The target was a DUF2087 domain-containing protein from Bacillales.

Target sequence: MTFIISDKEREQTLKNLFRKGPDGPLDVFPSKEKRKFIVAEHLANRFEIGKAYSEREVNEILKRAYPDYATIRRFFIDYGLMERSYDGRTYMKTERK

Starting binder sequence: SMSKKEVDKYVKEVREKVDKFIENLDNLTEETYKEIVDGIAEVVEELLDAGPDPKIFNPIFDFLVKAQKLVLEGKIKEAKKTLKKLKKFAKKQ

A model of the two together, with the target as the first chain:
């Protein structure tokens, strides 16, 4: 899925929803679709490219940002920000955005 | 950004939505749970779009964020208490 998002729109959304800083917790997960993507994309930056994560490891990183980490993990897959490995055991960050 | 008349109307609308959230917490189902979580996010986003009046909207924002977090953590009684505090704050405005 592709959104047209200006730098200003991205910066304003992140400033508003991460009020304790970009590396801090998400205040609310937004209801507007474009804002959902902006937030999910930002949270995906907490993961290293080329590193394989178990589901538990993904959850522990996301749990520090937002209580409903399973919803965020699902959006990572739906938006193509992460992929499950072919053997189903691991999650890996993508670069295909 | 918002006039005083617009602020008063919006504050009244927030109180009405909070009453609905409390009612849904009293009748919790998978559907009402989702309505609360999504509804709080919608009100927060409306506050962001309307522009800030720090004296009125920052406390409302903080109450809503806290309440949603408590709902997500399964702390339903604490979430209701937080929403009732929001109502009291909003009524005084």
């Amino acid at each position: 899925m592709t959104f047209i998002i200006s730098d200003k729109e991205r910066e304003q959304t992140l400033k508003n929803l991460f009020r304790k800083g970009p590396d801090g917790p998400l205040d609310v997960f937004p209801s507007k679709e474009k804002r959902k993507f902006i937030v999910a994309e930002h949270l995906a930056n907490r993961f290293e490219i080329g590193k394989a994560y178990s589901e538990r490891e993904v959850n522990e990183i996301l749990k520090r940002a937002y209580p409903d980490y399973a919803t965020i993990r699902r959006f990572f897959i739906d938006y193509g920000l992460m992929e499950r490995s072919y053997d189903g055991r691991t999650y890996m960050k993508t670069e295909r955005k | 950004s918002m006039s005083k008349k617009e602020v008063d109307k919006y504050v009244k609308e927030v109180r009405e939505k909070v009453d609905k959230f409390i009612e849904n917490l009293d009748n919790l189902t998978e559907e009402t749970y989702k309505e609360i979580v999504d509804g709080i996010a919608e009100v927060v986003e409306e506050l962001l779009d309307a522009g800030p009046d720090p004296k009125i909207f920052n406390p409302i924002f903080d109450f809503l964020v806290k309440a949603q977090k408590l709902v997500l953590e399964g702390k339903i009684k604490e979430a209701k208490k937080t929403l009732k505090k929001l109502k009291k704050f909003a009524k005084k405005q």

All structures and binding outcomes described here were predicted by computation, not measured.

The first variant was D49W/F61Y. Asp49, on the binder's second helix, had formed a salt bridge with target Arg35, and Phe61, on its third helix, had rested against target Arg19 and Asp27. Checked in silico, the pair looked like an upgrade and became the parent sequence for further edits. Trp49 spread across target Thr13, Asn16, Leu17 and Arg35, while Tyr61 kept the old ring's contacts and added a hydrogen bond to target Asp27. Binder Ala41 also met target Val28. The surface buried by the indole may have outweighed the lost salt bridge, but either edit could have supplied the gain.

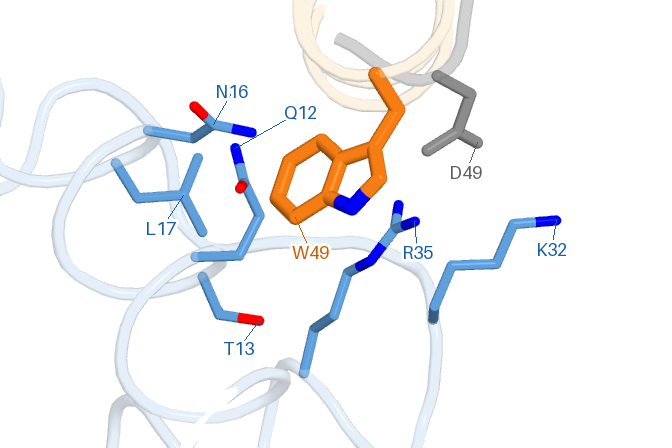
D49W beside target Thr13, Asn16, Leu17 and Arg35, with the old side chain in gray, the new one in orange and target residues in blue. In every panel, a dashed line is a polar contact in that particular model; only those that persist from model to model count as bonds in the text.

V44M/L72S changed two hydrophobic residues: Val44 on the second helix, which had touched target Val28, and Leu72 on the third, which had lain against target Tyr66 and Pro67. Set against the parent sequence, the variant was predicted to bind far more weakly. It could not be placed reliably on the target. Methionine may have been too long for the valine's space, or serine too small and polar to replace leucine.

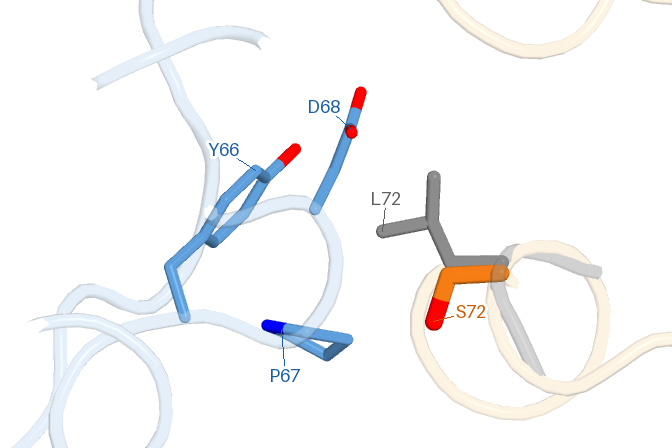
L72S near target Tyr66, Pro67 and Asp68, with the variant laid onto the parent's pose.

E45H replaced a second-helix glutamate that had touched target Pro30, hydrogen-bonded to both the backbone and side chain of target Ser31, and formed a salt bridge with target Arg35. The mutant was expected to bind far less avidly than the parent sequence. No dependable binding arrangement emerged. Histidine lacks the negative charge and paired oxygens of a carboxylate, so it probably could not sustain that polar network.

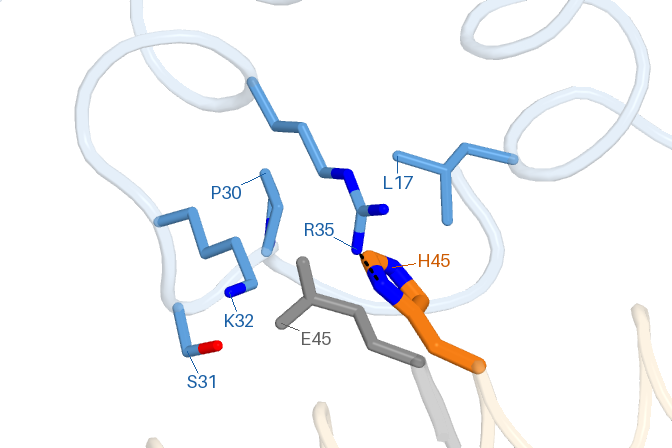
E45H with target Pro30, Ser31, Lys32 and Arg35.

Q68W fell on the third helix, where Gln68 had contacted target Val28 and hydrogen-bonded to target Tyr66. In silico, this looked like a large downgrade. Trp68 touched both residues but made no hydrogen bond. Binder Leu48 gained contact with target Arg19, but binder Leu72 came away from target Tyr66 and Pro67, and binder Ala41 from target Val28. The bulky ring seemed to wedge its neighbors off the surface.

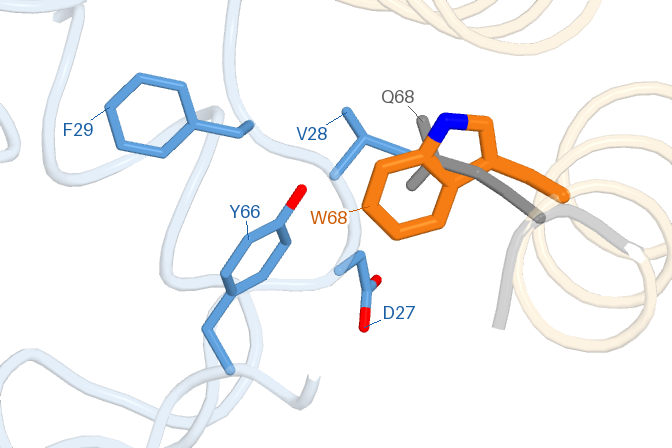
Q68W among target Asp27, Val28, Phe29 and Tyr66.

E45V/L48Q altered Glu45, the partner of target Ser31 and Arg35, together with Leu48, which sat a helical turn away against target Asn16. Compared with the parent sequence, the variant had much weaker predicted binding. Its position on the target was left uncertain. Valine's side chain can form neither hydrogen bonds nor a salt bridge, a likely cause, although Gln48 may have contributed.

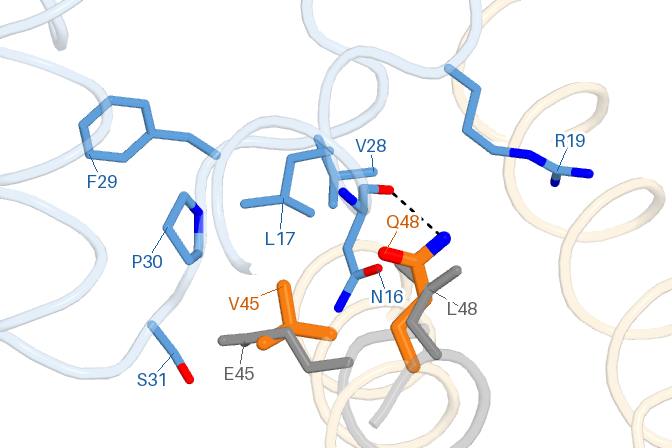
E45V/L48Q with target Asn16, Leu17, Pro30 and Ser31.

W49Y/D62Y put a tyrosine on each interface helix. Trp49 had covered target Thr13, Asn16, Leu17 and Arg35, whereas Asp62 had only grazed target Arg19. The mutant was expected to bind less avidly than the parent sequence. Tyr49 held on to target Asn16 and Arg35 alone, Tyr62 stayed at the fringe of target Arg19, and binder Ala41 and Gln68 both left target Val28. Reduced coverage by the smaller ring at 49 was a plausible cause, though the removal of charge at 62 could not be ruled out.

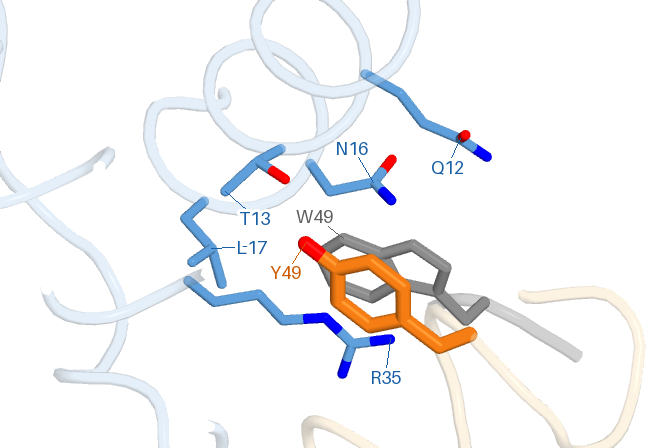
W49Y facing target Thr13, Asn16, Leu17 and Arg35.

E45D/L48F shortened the acid that had engaged target Pro30, Ser31 and Arg35, and enlarged the leucine beside target Asn16. The computational check pointed to a downgrade. Asp45 kept the hydrogen bonds and salt bridge and also bonded to the backbone of target Lys32, while Phe48 remained on target Asn16. Binder Tyr61 gained a hydrogen bond to that asparagine's backbone, and target Val28 met binder Val65 in place of Ala41. However, binder Trp49 lost target Thr13 and Asn16. Either edit may have shifted the helix enough to unseat part of the tryptophan.

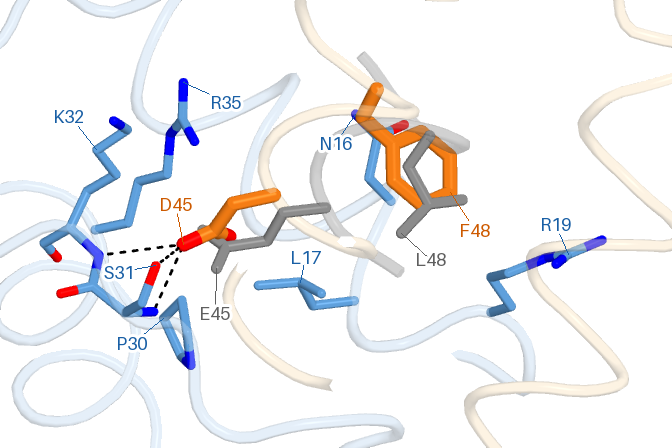
E45D/L48F near target Asn16, Pro30, Ser31, Lys32 and Arg35.

W49S changed only the tryptophan lying over target Thr13, Asn16, Leu17 and Arg35. Against the parent sequence, this variant was computed to bind far more weakly. Ser49 made no lasting contact with the target, which suggested that a large side chain was needed to reach and bury this patch.

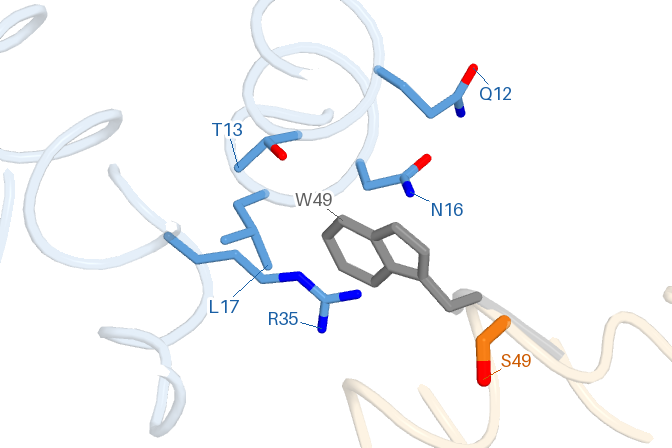
W49S with target Gln12, Thr13, Asn16, Leu17 and Arg35.

A41T added a methyl and a hydroxyl to the second-helix alanine that had touched target Val28. The mutant was predicted to bind more avidly than the parent sequence, and the edit was carried forward. Thr41 rested on target Pro30 instead. On the binder's third helix, Lys69 reached target Asp27 and Glu73 reached target Pro67, while Gln68 gave up its contact with target Val28 and its hydrogen bond to target Tyr66. The added bulk may have settled the binder into a better overall fit.

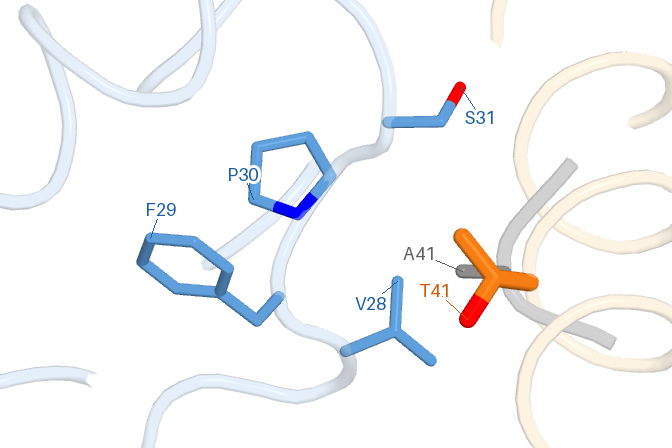
A41T beside target Val28, Phe29, Pro30 and Ser31.

E45Q/L72K neutralized the glutamate bonded to target Ser31 and Arg35, and put a positive charge where Leu72 had met target Tyr66 and Pro67. Checked in silico, it looked like a severe downgrade. The prediction did not settle on a complex. Glutamine can hydrogen-bond but cannot form the salt bridge, and lysine is a poor substitute in a hydrophobic contact, so both edits could have hurt.

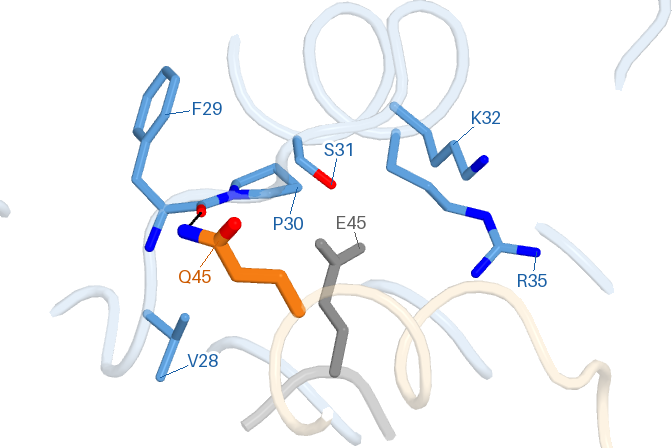
E45Q with target Pro30, Ser31, Lys32 and Arg35.

E45K/L72R made the same two positions basic, replacing the acid paired with target Arg35 and the leucine against target Tyr66 and Pro67. Relative to the parent sequence, the variant's modelled binding was far weaker. Again there was no trustworthy placement. Lys45 would probably have been repelled by target Arg35 and nearby Lys32, though its effect could not be separated from that of binder Arg72.

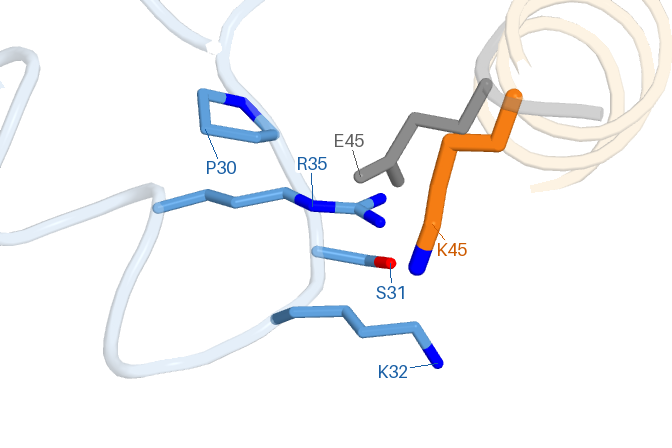
E45K near target Pro30, Ser31, Lys32 and Arg35, with the variant laid onto the parent's pose.

N58D/E73A edited well-separated sites on the third helix. Asn58 had hydrogen-bonded to target Arg19, and Glu73 had leaned on target Pro67. The mutant was expected to bind about as well as the parent sequence, and it was not adopted. Asp58 formed a salt bridge with target Arg19, while Ala73 had no consistent partner. Either these contacts mattered little, or a gain at one offset a loss at the other.

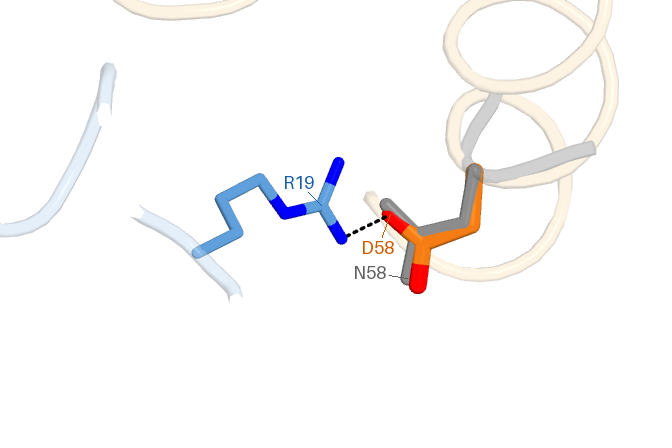
N58D next to target Arg19.

L48S/Y61L made two side chains smaller. Leu48 had touched target Asn16 and hydrogen-bonded to it through its own backbone. Tyr61 had lain against target Arg19 and Asp27, with a hydrogen bond to the latter. In silico the pair looked like an upgrade, and it became the parent sequence. Ser48 preserved both interactions with target Asn16, Leu61 touched only target Arg19, and binder Gln68 recovered its hydrogen bond to target Tyr66. Less bulk may have let the helices seat more comfortably, but the contacts neither clearly explained the gain nor tied it to one edit.

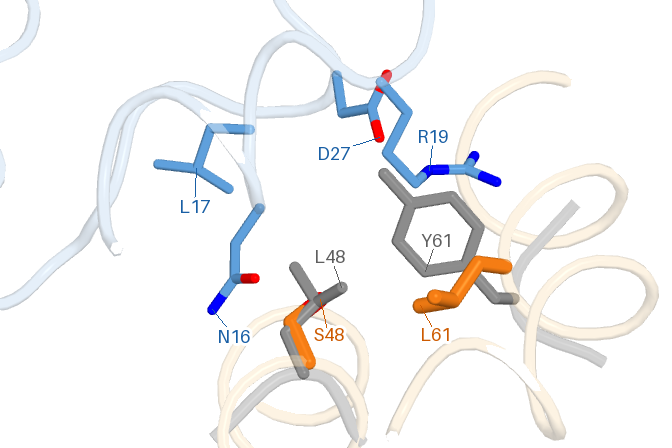
L48S/Y61L with target Asn16, Leu17, Arg19 and Asp27.

L72F placed an aromatic ring where the leucine had by then been touching target Tyr66, Pro67 and Asp68. Side by side, the variant and the parent sequence were predicted to bind about the same, so leucine stayed. Phe72 had the same partners. Binder Thr41 picked up target Val28, while binder Lys69 lost a hydrogen bond to the backbone of target Leu26 and binder Glu73 left target Pro67. The site appeared to accept either sizable hydrophobic side chain.

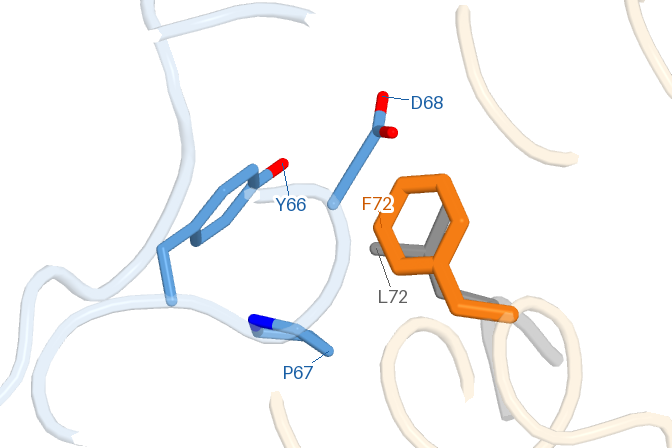
L72F against target Tyr66, Pro67 and Asp68.

V65R/E73R introduced two arginines on the third helix, where Val65 had contacted target Asp27 and Glu73 had contacted target Pro67. The mutant was expected to bind much less avidly than the parent sequence. Both contacts survived, and Arg65 even formed a salt bridge with target Asp27, but it also lay close to target Arg19. That repulsion may have outweighed the new ion pair, and the charge reversal at 73 may have added to the cost.

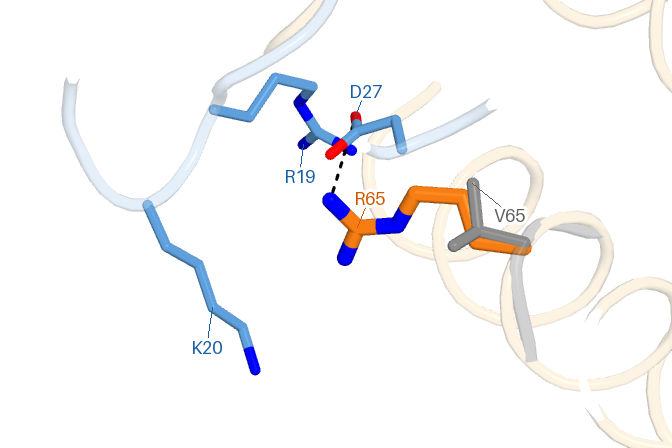
V65R near target Arg19, Lys20 and Asp27.

V44L/Q68S lengthened the valine against target Val28 and shortened the glutamine bonded to target Tyr66. By computation, this looked like a major downgrade. Leu44 still met target Val28, but Ser68 had no stable contact. Binder Thr41 moved from target Pro30 to Val28, and binder Glu45 lost its salt bridge with target Arg35. Extra length at 44 may have displaced the second helix, or the loss of Gln68 may have loosened the fit.

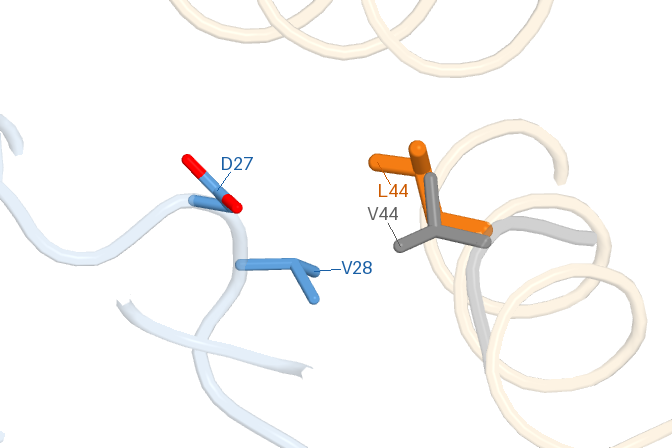
V44L beside target Asp27 and Val28.

E45T/L61Y replaced the glutamate engaging target Pro30, Ser31 and Arg35, and restored tyrosine where Leu61 had touched target Arg19. Versus the parent sequence, the variant was predicted to bind far more weakly. No convincing bound structure was obtained. Earlier parents had accommodated Tyr61, so the short, uncharged Thr45 was the likelier cause.

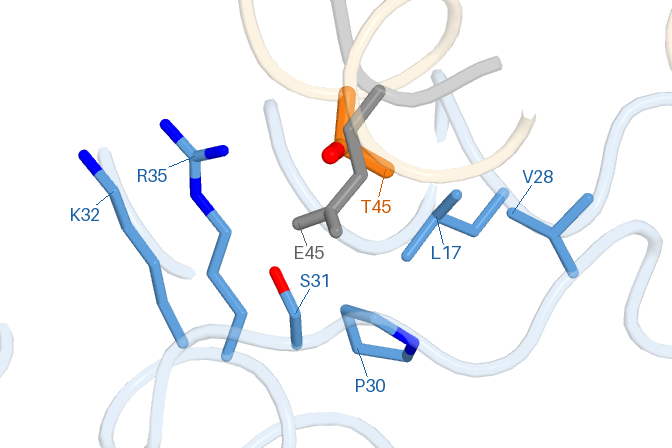
E45T with target Pro30, Ser31, Lys32 and Arg35.

W49N substituted a small amide for the indole spanning target Thr13, Asn16, Leu17 and Arg35. The mutant was expected to bind less avidly than the parent sequence. Asn49 only brushed target Asn16 and Arg35, and the backbone of binder Ser48 lost its hydrogen bond to target Asn16. As with serine and tyrosine at 49, the likely problem was reduced coverage of the patch.

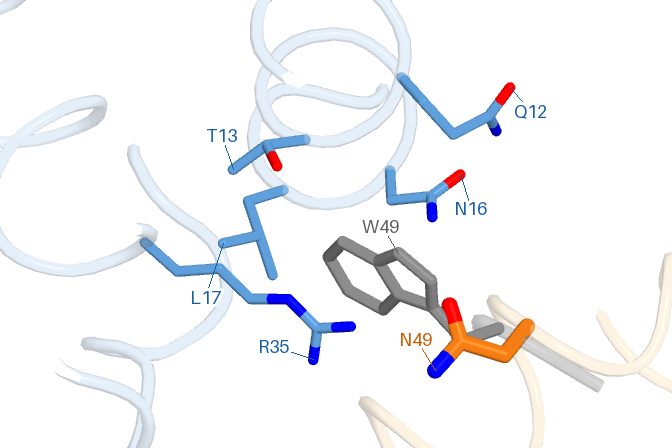
W49N facing target Thr13, Asn16, Leu17 and Arg35.

T41D put an acid in place of the threonine resting on target Pro30. Checked in silico, it looked like a large downgrade. Asp41 made only glancing contact with target Val28, Phe29 and Tyr66. Unlike alanine or threonine, it probably paid a price for bringing an unpaired charge into largely nonpolar surroundings.

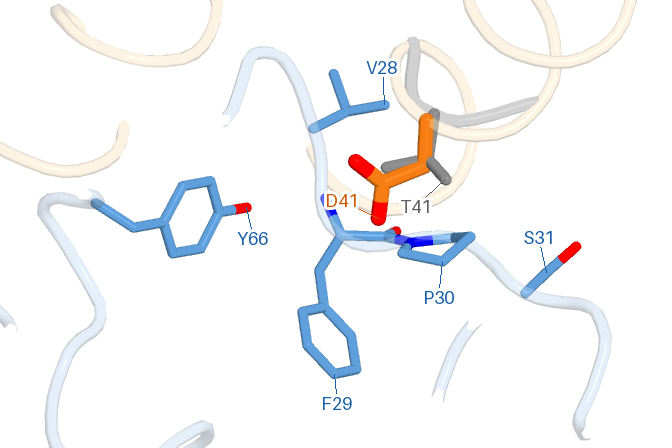
T41D among target Val28, Phe29, Pro30 and Tyr66.

The best design overall was the parent sequence established by L48S/Y61L, which differed from the start by A41T/L48S/D49W/F61L. It was predicted to bind far better than the starting binder, and its interface was modelled with confidence.

Final binder sequence: SMSKKEVDKYVKEVREKVDKFIENLDNLTEETYKEIVDGITEVVEELSWAGPDPKIFNPILDFLVKAQKLVLEGKIKEAKKTLKKLKKFAKKQ

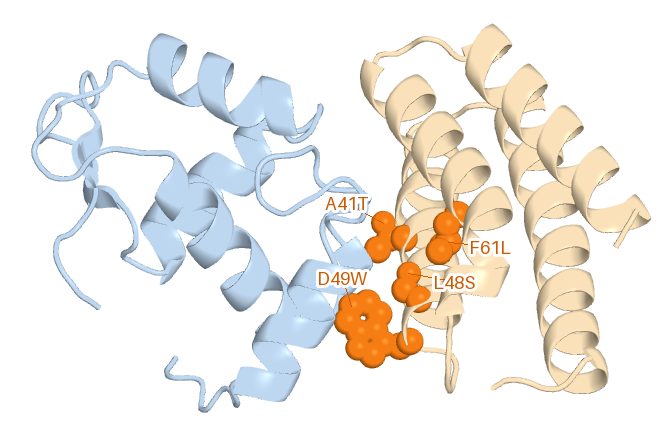
The whole final complex, with the target in pale blue, the binder in pale orange and the side chains that differ from the start as orange spheres.

On the binder's second helix, the predictions favored two anchors. One was glutamate at 45, bonded to target Ser31 and Arg35. Every variant without an acid there fared far worse, and even the one carrying aspartate fell short. The other was tryptophan at 49, whose broad ring covered target Thr13, Asn16, Leu17 and Arg35 more fully than any smaller residue tried. Around these, the favored side chains were compact and uncharged: threonine at 41 against target Pro30, valine at 44 against target Val28, and serine at 48 against target Asn16.

On the third helix, the predictions favored leucine at 61 beside target Arg19, valine at 65 beside target Asp27, glutamine at 68 within reach of target Tyr66, and leucine or phenylalanine at 72 over target Tyr66 and Pro67. The preferences at 44, 48, 61 and 65 were less certain, because those positions were only changed alongside another. The clearest things to avoid were losing the carboxylate at 45, shrinking 49, placing an acid at 41 and putting a bulky ring at 68. Paired edits also argued against longer side chains at 44, polar or basic ones at 72, and arginine at 65, close to target Arg19.